Target, the hydrogenase maturation peptidase HycI from an unclassified Candidatus Omnitrophota: MTIPMFKDILKGKVVIVGIGNKMRGDDGFGPALVGEIEGSVKAVCIDAGNSPENYTGKIANENPDTVLLVDAVHLDLKPGEYEILKSSEIEKSGFTTHDISPRMFIEYLKNRTGADIYMLGIQPENISLGARMSPSVKKTLSEISELIAEACSA

Starting design, a 91-residue minibinder: HDSRYDVLAAVAERLDEIRNEPMPADRQLRLLRLARHFLNDFAGQVANSGNERMKRIIRDQQAELARLLPRARAQRRRERRARGEPPGPDQ

In silico complex, binder last:
């Protein structure tokens, strides 16, 4: 599986949105990523928690060129593996996140911003309440944090 | 092309799915809350416009959403009881 380089997709003004629940192990990947990189990248970082619909106004008001949505989703991959999909590809992948229709959310963001919308989905191992982030997902968190910092430092 | 129609088409598809297909209540509620937010935004945008077609679509979808929300909340309560969980907050 070939993963696109973040510098090829994170162009212009970037907003990175972390989706998930920090209290449920690997489901906290999105929020943890934005927390890790905030202050060290040129992107606007938003911890949306479980309610990304509450942040559509904040995202739109940034007038972004690119929005990266980050979430832990079941992709039939090995834990810690991930995919990056452009919004036009998401229905083909069967990609779903926290019971939100990606199409509704993504179409609305495209309407409000005109931005390119990407979704970064990581395969979780354990999303039990009270669990710690698994080693495989934590390794990927570190790797992606570095890649995004490189892509958004120019 | 008014890309708000693309959003409204996506909302219509999800409302139809909720009405006609089996779906866990938690998923129904998240979809309905998201749809409500988008419909309220578009209603505000078109309130003083002459776009009567879009106003009608939004109004019809808002009415359908209002019928589906209580049904989804009742289903969530039944599902929680079946799992032995305490009642959670409704929205």
């Amino acid at each position: 599986m070939t993963i696109p380089m973040f510098k090829d997709i994170l162009k212009g003004k970037v907003v990175i949105v972390g989706i998930g629940n920090k209290m449920r192990g690997d489901d906290g990947f999105g929020p943890a990523l934005v927390g890790e990189i905030e202050g060290s990248v040129k992107a606007v970082c938003i911890d949306a928690g479980n309610s990304p619909e509450n942040y559509t106004g904040k995202i739109a008001n940034e007038n972004p060129d690119t929005v990266l949505l980050v979430d832990a989703v079941h992709l039939d991959l090995k834990p810690g593996e991930y995919e990056i999909l452009k919004s036009s590809e998401i229905e083909k992948s069967g990609f779903t996140t926290h019971d939100i229709s990606p199409r509704m959310f993504i179409e609305y963001l495209k309407n409000r911003t005109g931005a390119d919308i990407y979704m970064l989905g990581i395969q979780p191992e354990n999303i039990s309440l009270g669990a710690r982030m698994s080693p495989s997902v934590k390794k990927t968190l570190s790797e992606i944090s570095e890649l995004i910092a490189e892509a958004c430092s120019a | 092309h008014d890309s708000r129609y693309d959003v409204l088409a996506a909302v219509a598809e999800r409302l139809d799915e909720i009405r006609n297909e089996p779906m866990p209540a938690d998923r129904q509620l998240r979809l309905l809350r998201l749809a409500r937010h988008f419909l309220n935004d578009f209603a505000g945008q078109v309130a003083n416009s002459g776009n009567e077609r879009m106003k009608r679509i939004i109004r019809d979808q808002q009415a359908e959403l209002a019928r589906l929300l209580p049904r989804a909340r009742a289903q969530r309560r039944r599902e929680r009881r079946a799992r032995g969980e305490p009642p959670g907050p409704d929205q």

The site centered on a target helix bearing Met104, Phe105 and Tyr108, bordered by the polar Arg103, Glu107, Asn111 and Arg112. The target's Asp99–Ser101 loop and Asn50–Thr56 stretch completed it. The binder covered this surface with its first two helices. All structures and binding outcomes here were computed, and none was measured.

Trial 1, Arg27→Asn/Leu34→Lys, gave lower predicted affinity than the start, which remained the working design. On the binder's second helix, Arg27 had rested against target Asp99, and Leu34 against target Glu53 and Met104. The variant could not be placed reliably. A charge beside methionine may have been costly, but neither mutation was tested alone.

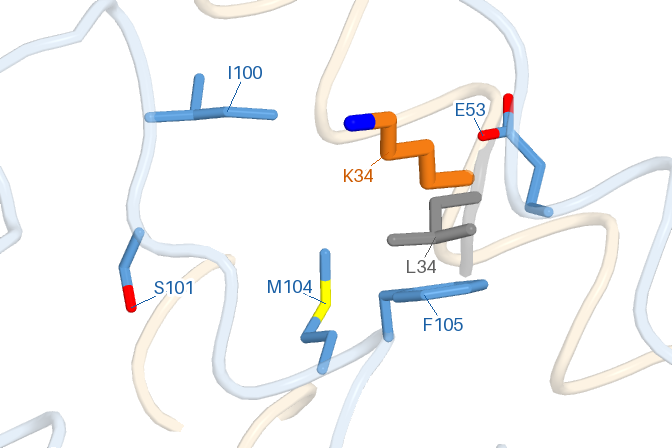
Leu34→Lys near target Glu53 and Met104, with the old side chain gray, the new one orange and target residues blue. In every panel, a dashed line is a polar contact in that particular model; only those that persist from model to model count as bonds in the text.

In trial 2, Val7→Glu/Phe38→Trp/Asp41→Leu, predicted affinity was much lower. All three original residues had touched target Tyr108, with binder Phe38 also covering target Met104 and Phe105. No dependable binding mode emerged to show which change mattered most.

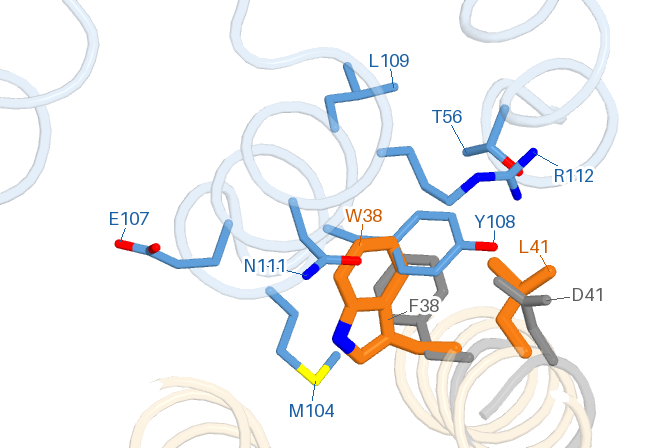
Phe38→Trp/Asp41→Leu, superimposed on the earlier pose, near target Met104, Tyr108 and Arg112.

Trial 3 made Asp41→Lys alone, and predicted affinity was again much lower. The aspartate had formed a hydrogen bond to target Tyr108 and a salt bridge with target Arg112. The new arrangement was uncertain, but lysine would be expected to repel that arginine.

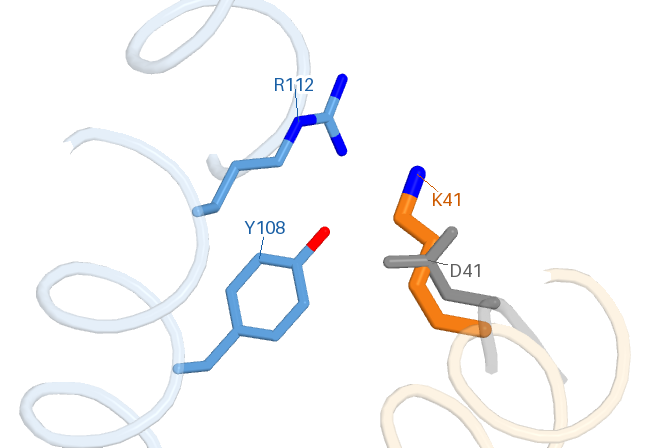
Asp41→Lys beside target Tyr108 and Arg112.

Val7→His, in trial 4, left predicted affinity far lower. This first-helix valine had fitted against target Glu107 and Tyr108. A larger, more polar ring may not suit that space, though there was no trustworthy pose to confirm it.

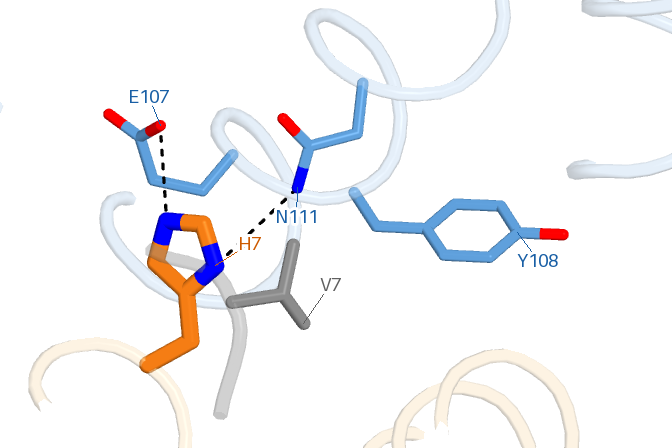
Val7→His near target Glu107, Tyr108 and Asn111.

With Arg4→Asn in trial 5, predicted affinity was much lower. Binder Arg4 had only grazed target Asn111, and the variant's placement was unreliable, so the contacts did not explain the loss.

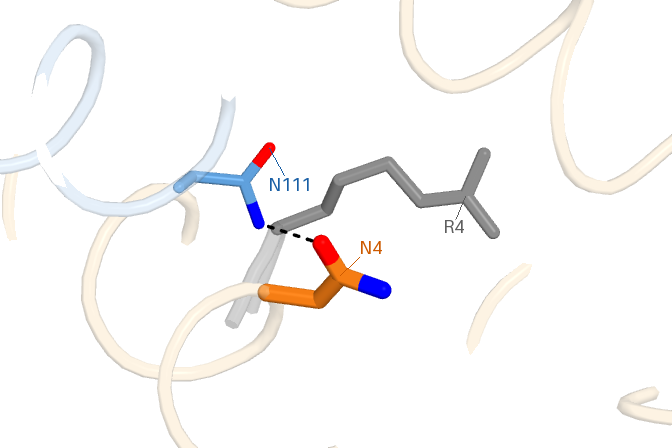
Arg4→Asn beside target Asn111.

Trial 6, Leu31→Gln, gave much higher predicted affinity and became the working design. On the second helix, leucine had leaned on target Ser101. Glutamine instead hydrogen-bonded to the backbone of target Asp99 and lay against Ile100. An amide can satisfy a loop's exposed backbone groups as leucine cannot, which probably explained the gain.

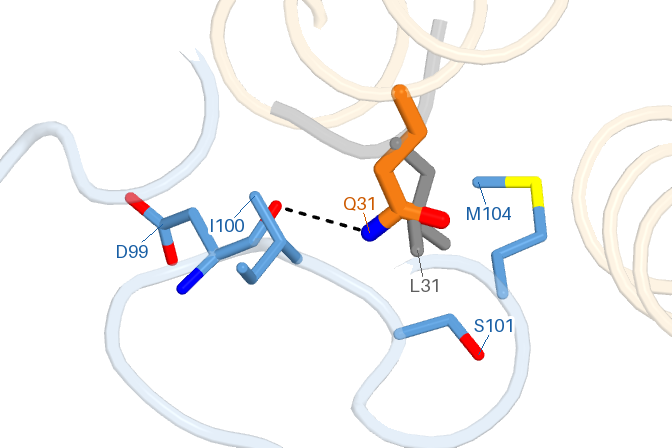
Leu31→Gln beside target Asp99, Ile100 and Ser101.

After Arg30→Ala in trial 7, predicted affinity was lower. The arginine had reached from the second helix to hydrogen-bond with the target backbone at Asn50 and His98 and pair with Glu53. Alanine, short and uncharged, kept no lasting contact, and binder Arg14 also lost its packing against target Ser101.

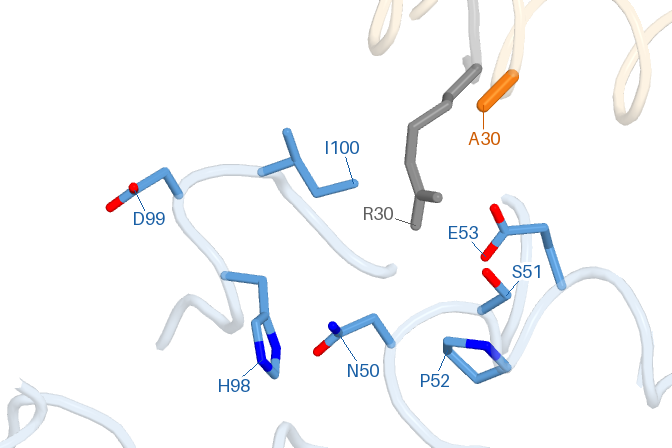
Arg30→Ala near target Asn50, Glu53 and His98.

Trial 8 introduced Leu34→Phe, for much lower predicted affinity. The ring still touched target Glu53 but exchanged Met104 for Ile100. In this setting, the larger side chain apparently could not settle against the central methionine.

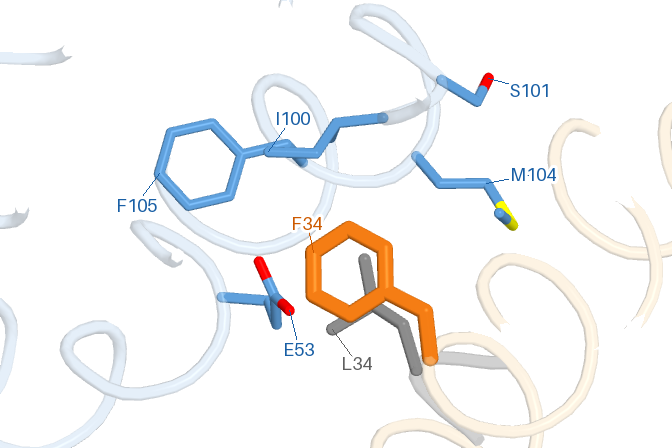
Leu34→Phe among target Glu53, Ile100 and Met104.

Arg4→Ser/Arg30→Gln/Phe38→Leu, trial 9, lowered predicted affinity. Binder Ser4, like the arginine before it, hardly reached target Asn111. Gln30 only brushed target Asn50 and Pro52, giving up the backbone bonds and salt bridge, while Leu38 retained target Met104 and Tyr108 but not Phe105. The losses at position 30 echoed trial 7, although their share of the outcome was unknown.

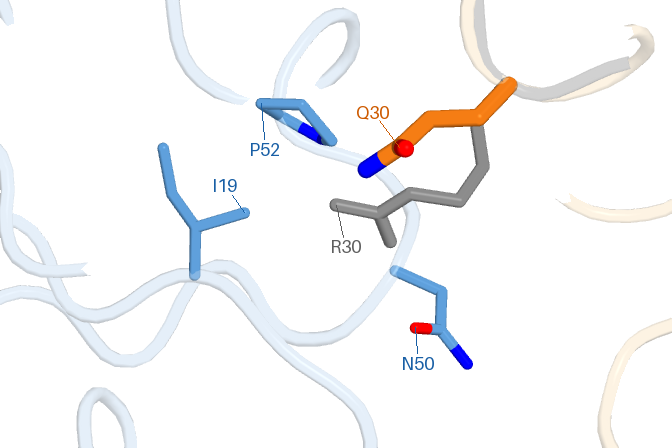
Arg30→Gln near target Asn50 and Pro52, with the old binder superimposed on the new pose.

Trial 10, Arg27→Met, left predicted affinity essentially unchanged and was not carried forward. A salt bridge with target Asp99 gave way to nonpolar contact with Ile100. Nearby, binder Gln31 gained target Met104, while binder Arg30 lost its bond to target Asn50. These and other shifts may have offset one another.

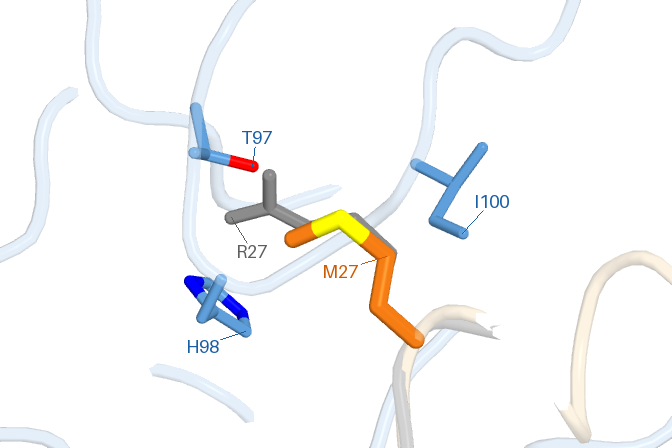
Arg27→Met near target His98 and Ile100, with the old binder superimposed on the new pose.

For Val11→Phe/Arg14→Glu in trial 11, predicted affinity was far lower. Both first-helix positions still touched target Met104, and Glu14 kept a hydrogen bond to target Ser101 while adding a salt bridge with Arg103. However, binder Ala10 lost target Met104, and binder Phe42 lost target Asn111. The bulky Phe11 may have disturbed the seating of the helices, but it was not tested separately.

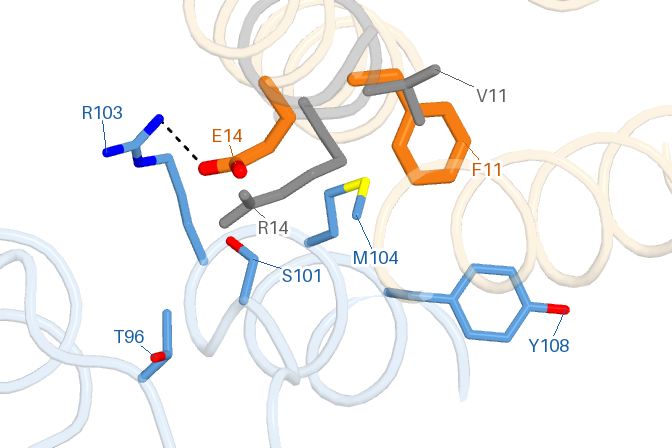
Val11→Phe/Arg14→Glu near target Ser101, Arg103 and Met104.

Trial 12, Asp41→Thr, also produced much lower predicted affinity. Threonine scarcely reached target Tyr108, and both the hydrogen bond to it and the salt bridge with target Arg112 disappeared. Together with trial 3, this suggested that the position needed a carboxylate, since even a neutral polar replacement fell short.

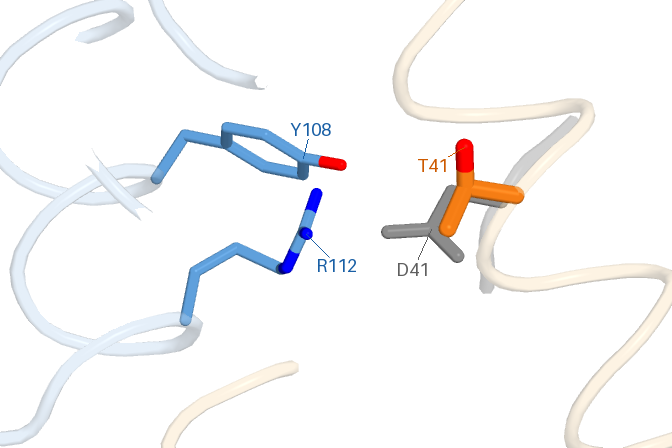
Asp41→Thr beside target Tyr108 and Arg112.

Phe38→Ile in trial 13 brought higher predicted affinity and joined Gln31 in the working design. Isoleucine held target Met104 and Tyr108 while releasing Phe105. Binder Gln31 gained target Met104 and binder His37 hydrogen-bonded to target Tyr108, though binder Asp41 stopped packing against that ring. The smaller side chain may have let its neighbors fit better in this background.

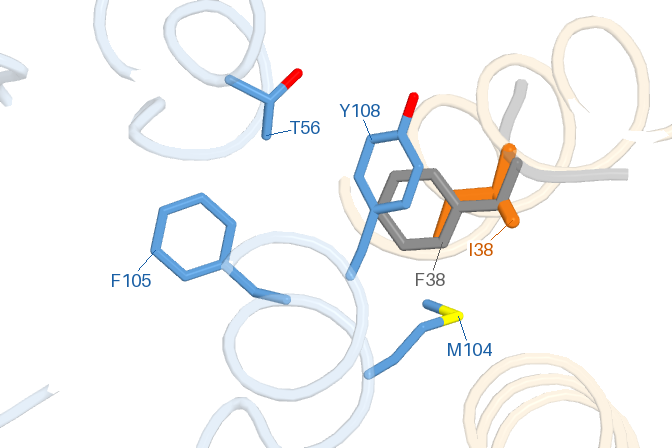
Phe38→Ile among target Met104, Phe105 and Tyr108.

Trial 14 combined Arg14→His/Arg27→Gln/Phe42→Ile, and predicted affinity came out lower. His14 added contacts with target Ser101 and Arg103, Gln27 touched target Asp99 where arginine had by then had no stable partner, and binder Asp41 gained contacts with target Tyr108 and Arg112. Ile42, however, lost the phenylalanine's hold on target Tyr108 and Asn111, which plausibly outweighed those additions.

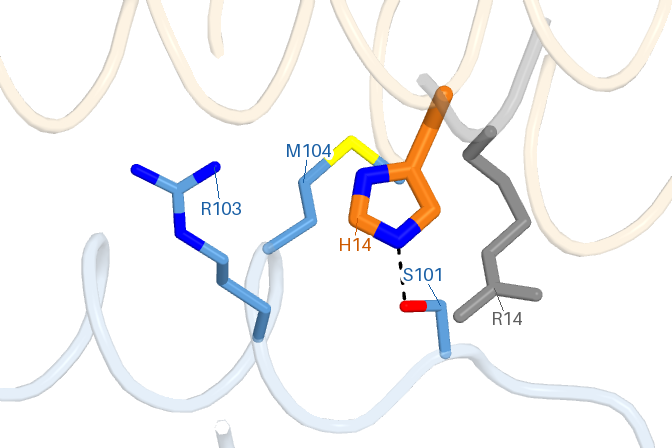
Arg14→His near target Ser101, Arg103 and Met104.

With Arg14→Val/Ile38→Tyr in trial 15, predicted affinity was higher, and both mutations entered the working design. Their target partners stayed the same: Met104 for position 14, and Met104 and Tyr108 for position 38. Elsewhere, binder Asp6, Glu13 and Arg30 gained packing against target Glu107, Arg103 and Ile100, respectively, while other contacts lapsed. These changes did not clearly explain the gain or single out either mutation.

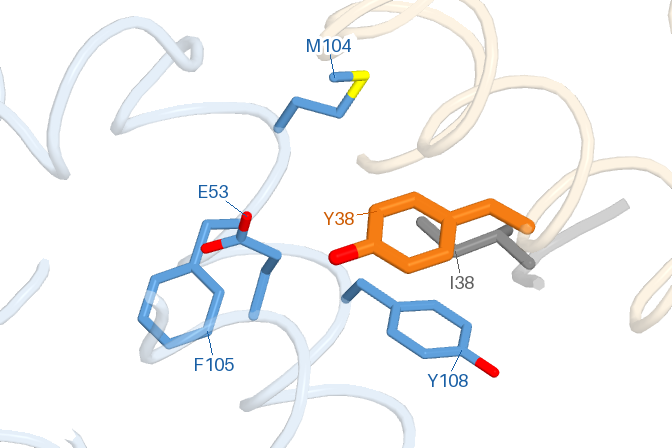
Ile38→Tyr among target Met104, Phe105 and Tyr108.

Trial 16, Gln31→Asn/Leu34→Phe/Tyr38→Ile, gave higher predicted affinity and was kept. Gln31 had touched target Ile100 and bonded to the Ser101 backbone. Asparagine preserved both and added the target's Asp99 backbone and Met104. Phe34 kept leucine's target partners, Glu53, Ile100 and Met104, and extended to Thr56, Phe105 and Tyr108, while Ile38 stayed on target Met104 and Tyr108. The contrast with trial 8 suggested that smaller neighbors at binder positions 31 and 38 made room for the ring, although no variant isolated that effect.

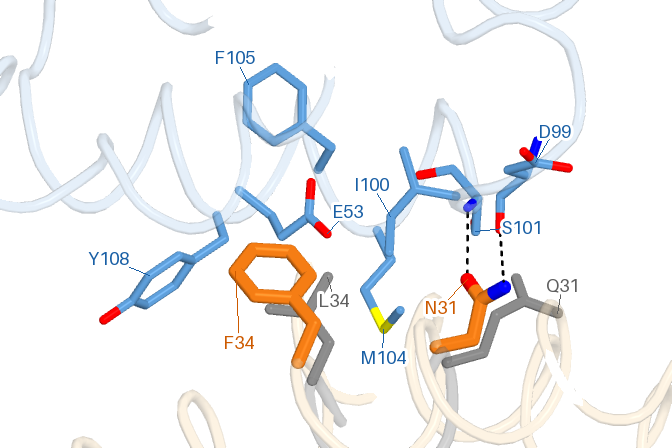
Gln31→Asn/Leu34→Phe near target Asp99, Ser101, Met104 and Phe105.

The trial 16 variant ranked best overall, with much higher predicted affinity than the start. It carried Arg14→Val/Leu31→Asn/Leu34→Phe/Phe38→Ile: HDSRYDVLAAVAEVLDEIRNEPMPADRQLRNLRFARHILNDFAGQVANSGNERMKRIIRDQQAELARLLPRARAQRRRERRARGEPPGPDQ

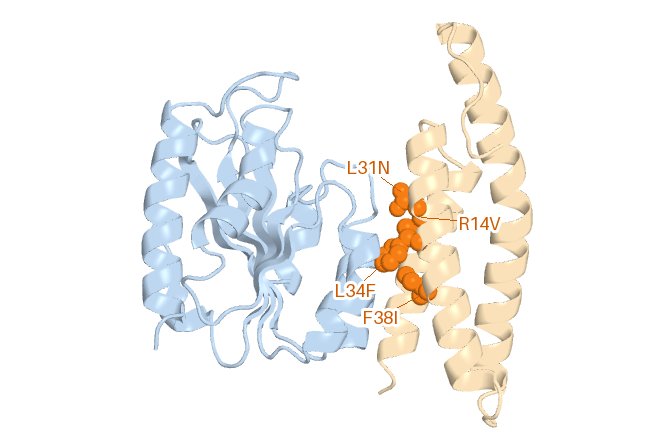
The whole final complex, with the target pale blue, the binder pale orange and side chains that differ from the start as orange spheres.

The predictions favored a binder that covered target Met104, Phe105 and Tyr108 with nonpolar side chains: compact ones at positions 7, 10, 11 and 14, phenylalanine at 42, and phenylalanine at 34 alongside Asn31 and Ile38. Positions 34 and 38 were best judged with their neighbors, since Phe34 fared poorly alone and both isoleucine and tyrosine at 38 appeared in improved designs. Around this core, the predictions favored an amide at 31 for the target's Asp99–Ser101 backbone, arginine at 30 for target Asn50 and Glu53, and aspartate at 41 facing target Tyr108 and Arg112. Position 27 tolerated methionine. The changes to avoid were replacing binder Asp41, shortening Arg30, placing histidine at 7, enlarging 34 without room around it and, for reasons the contacts did not reveal, putting asparagine at 4.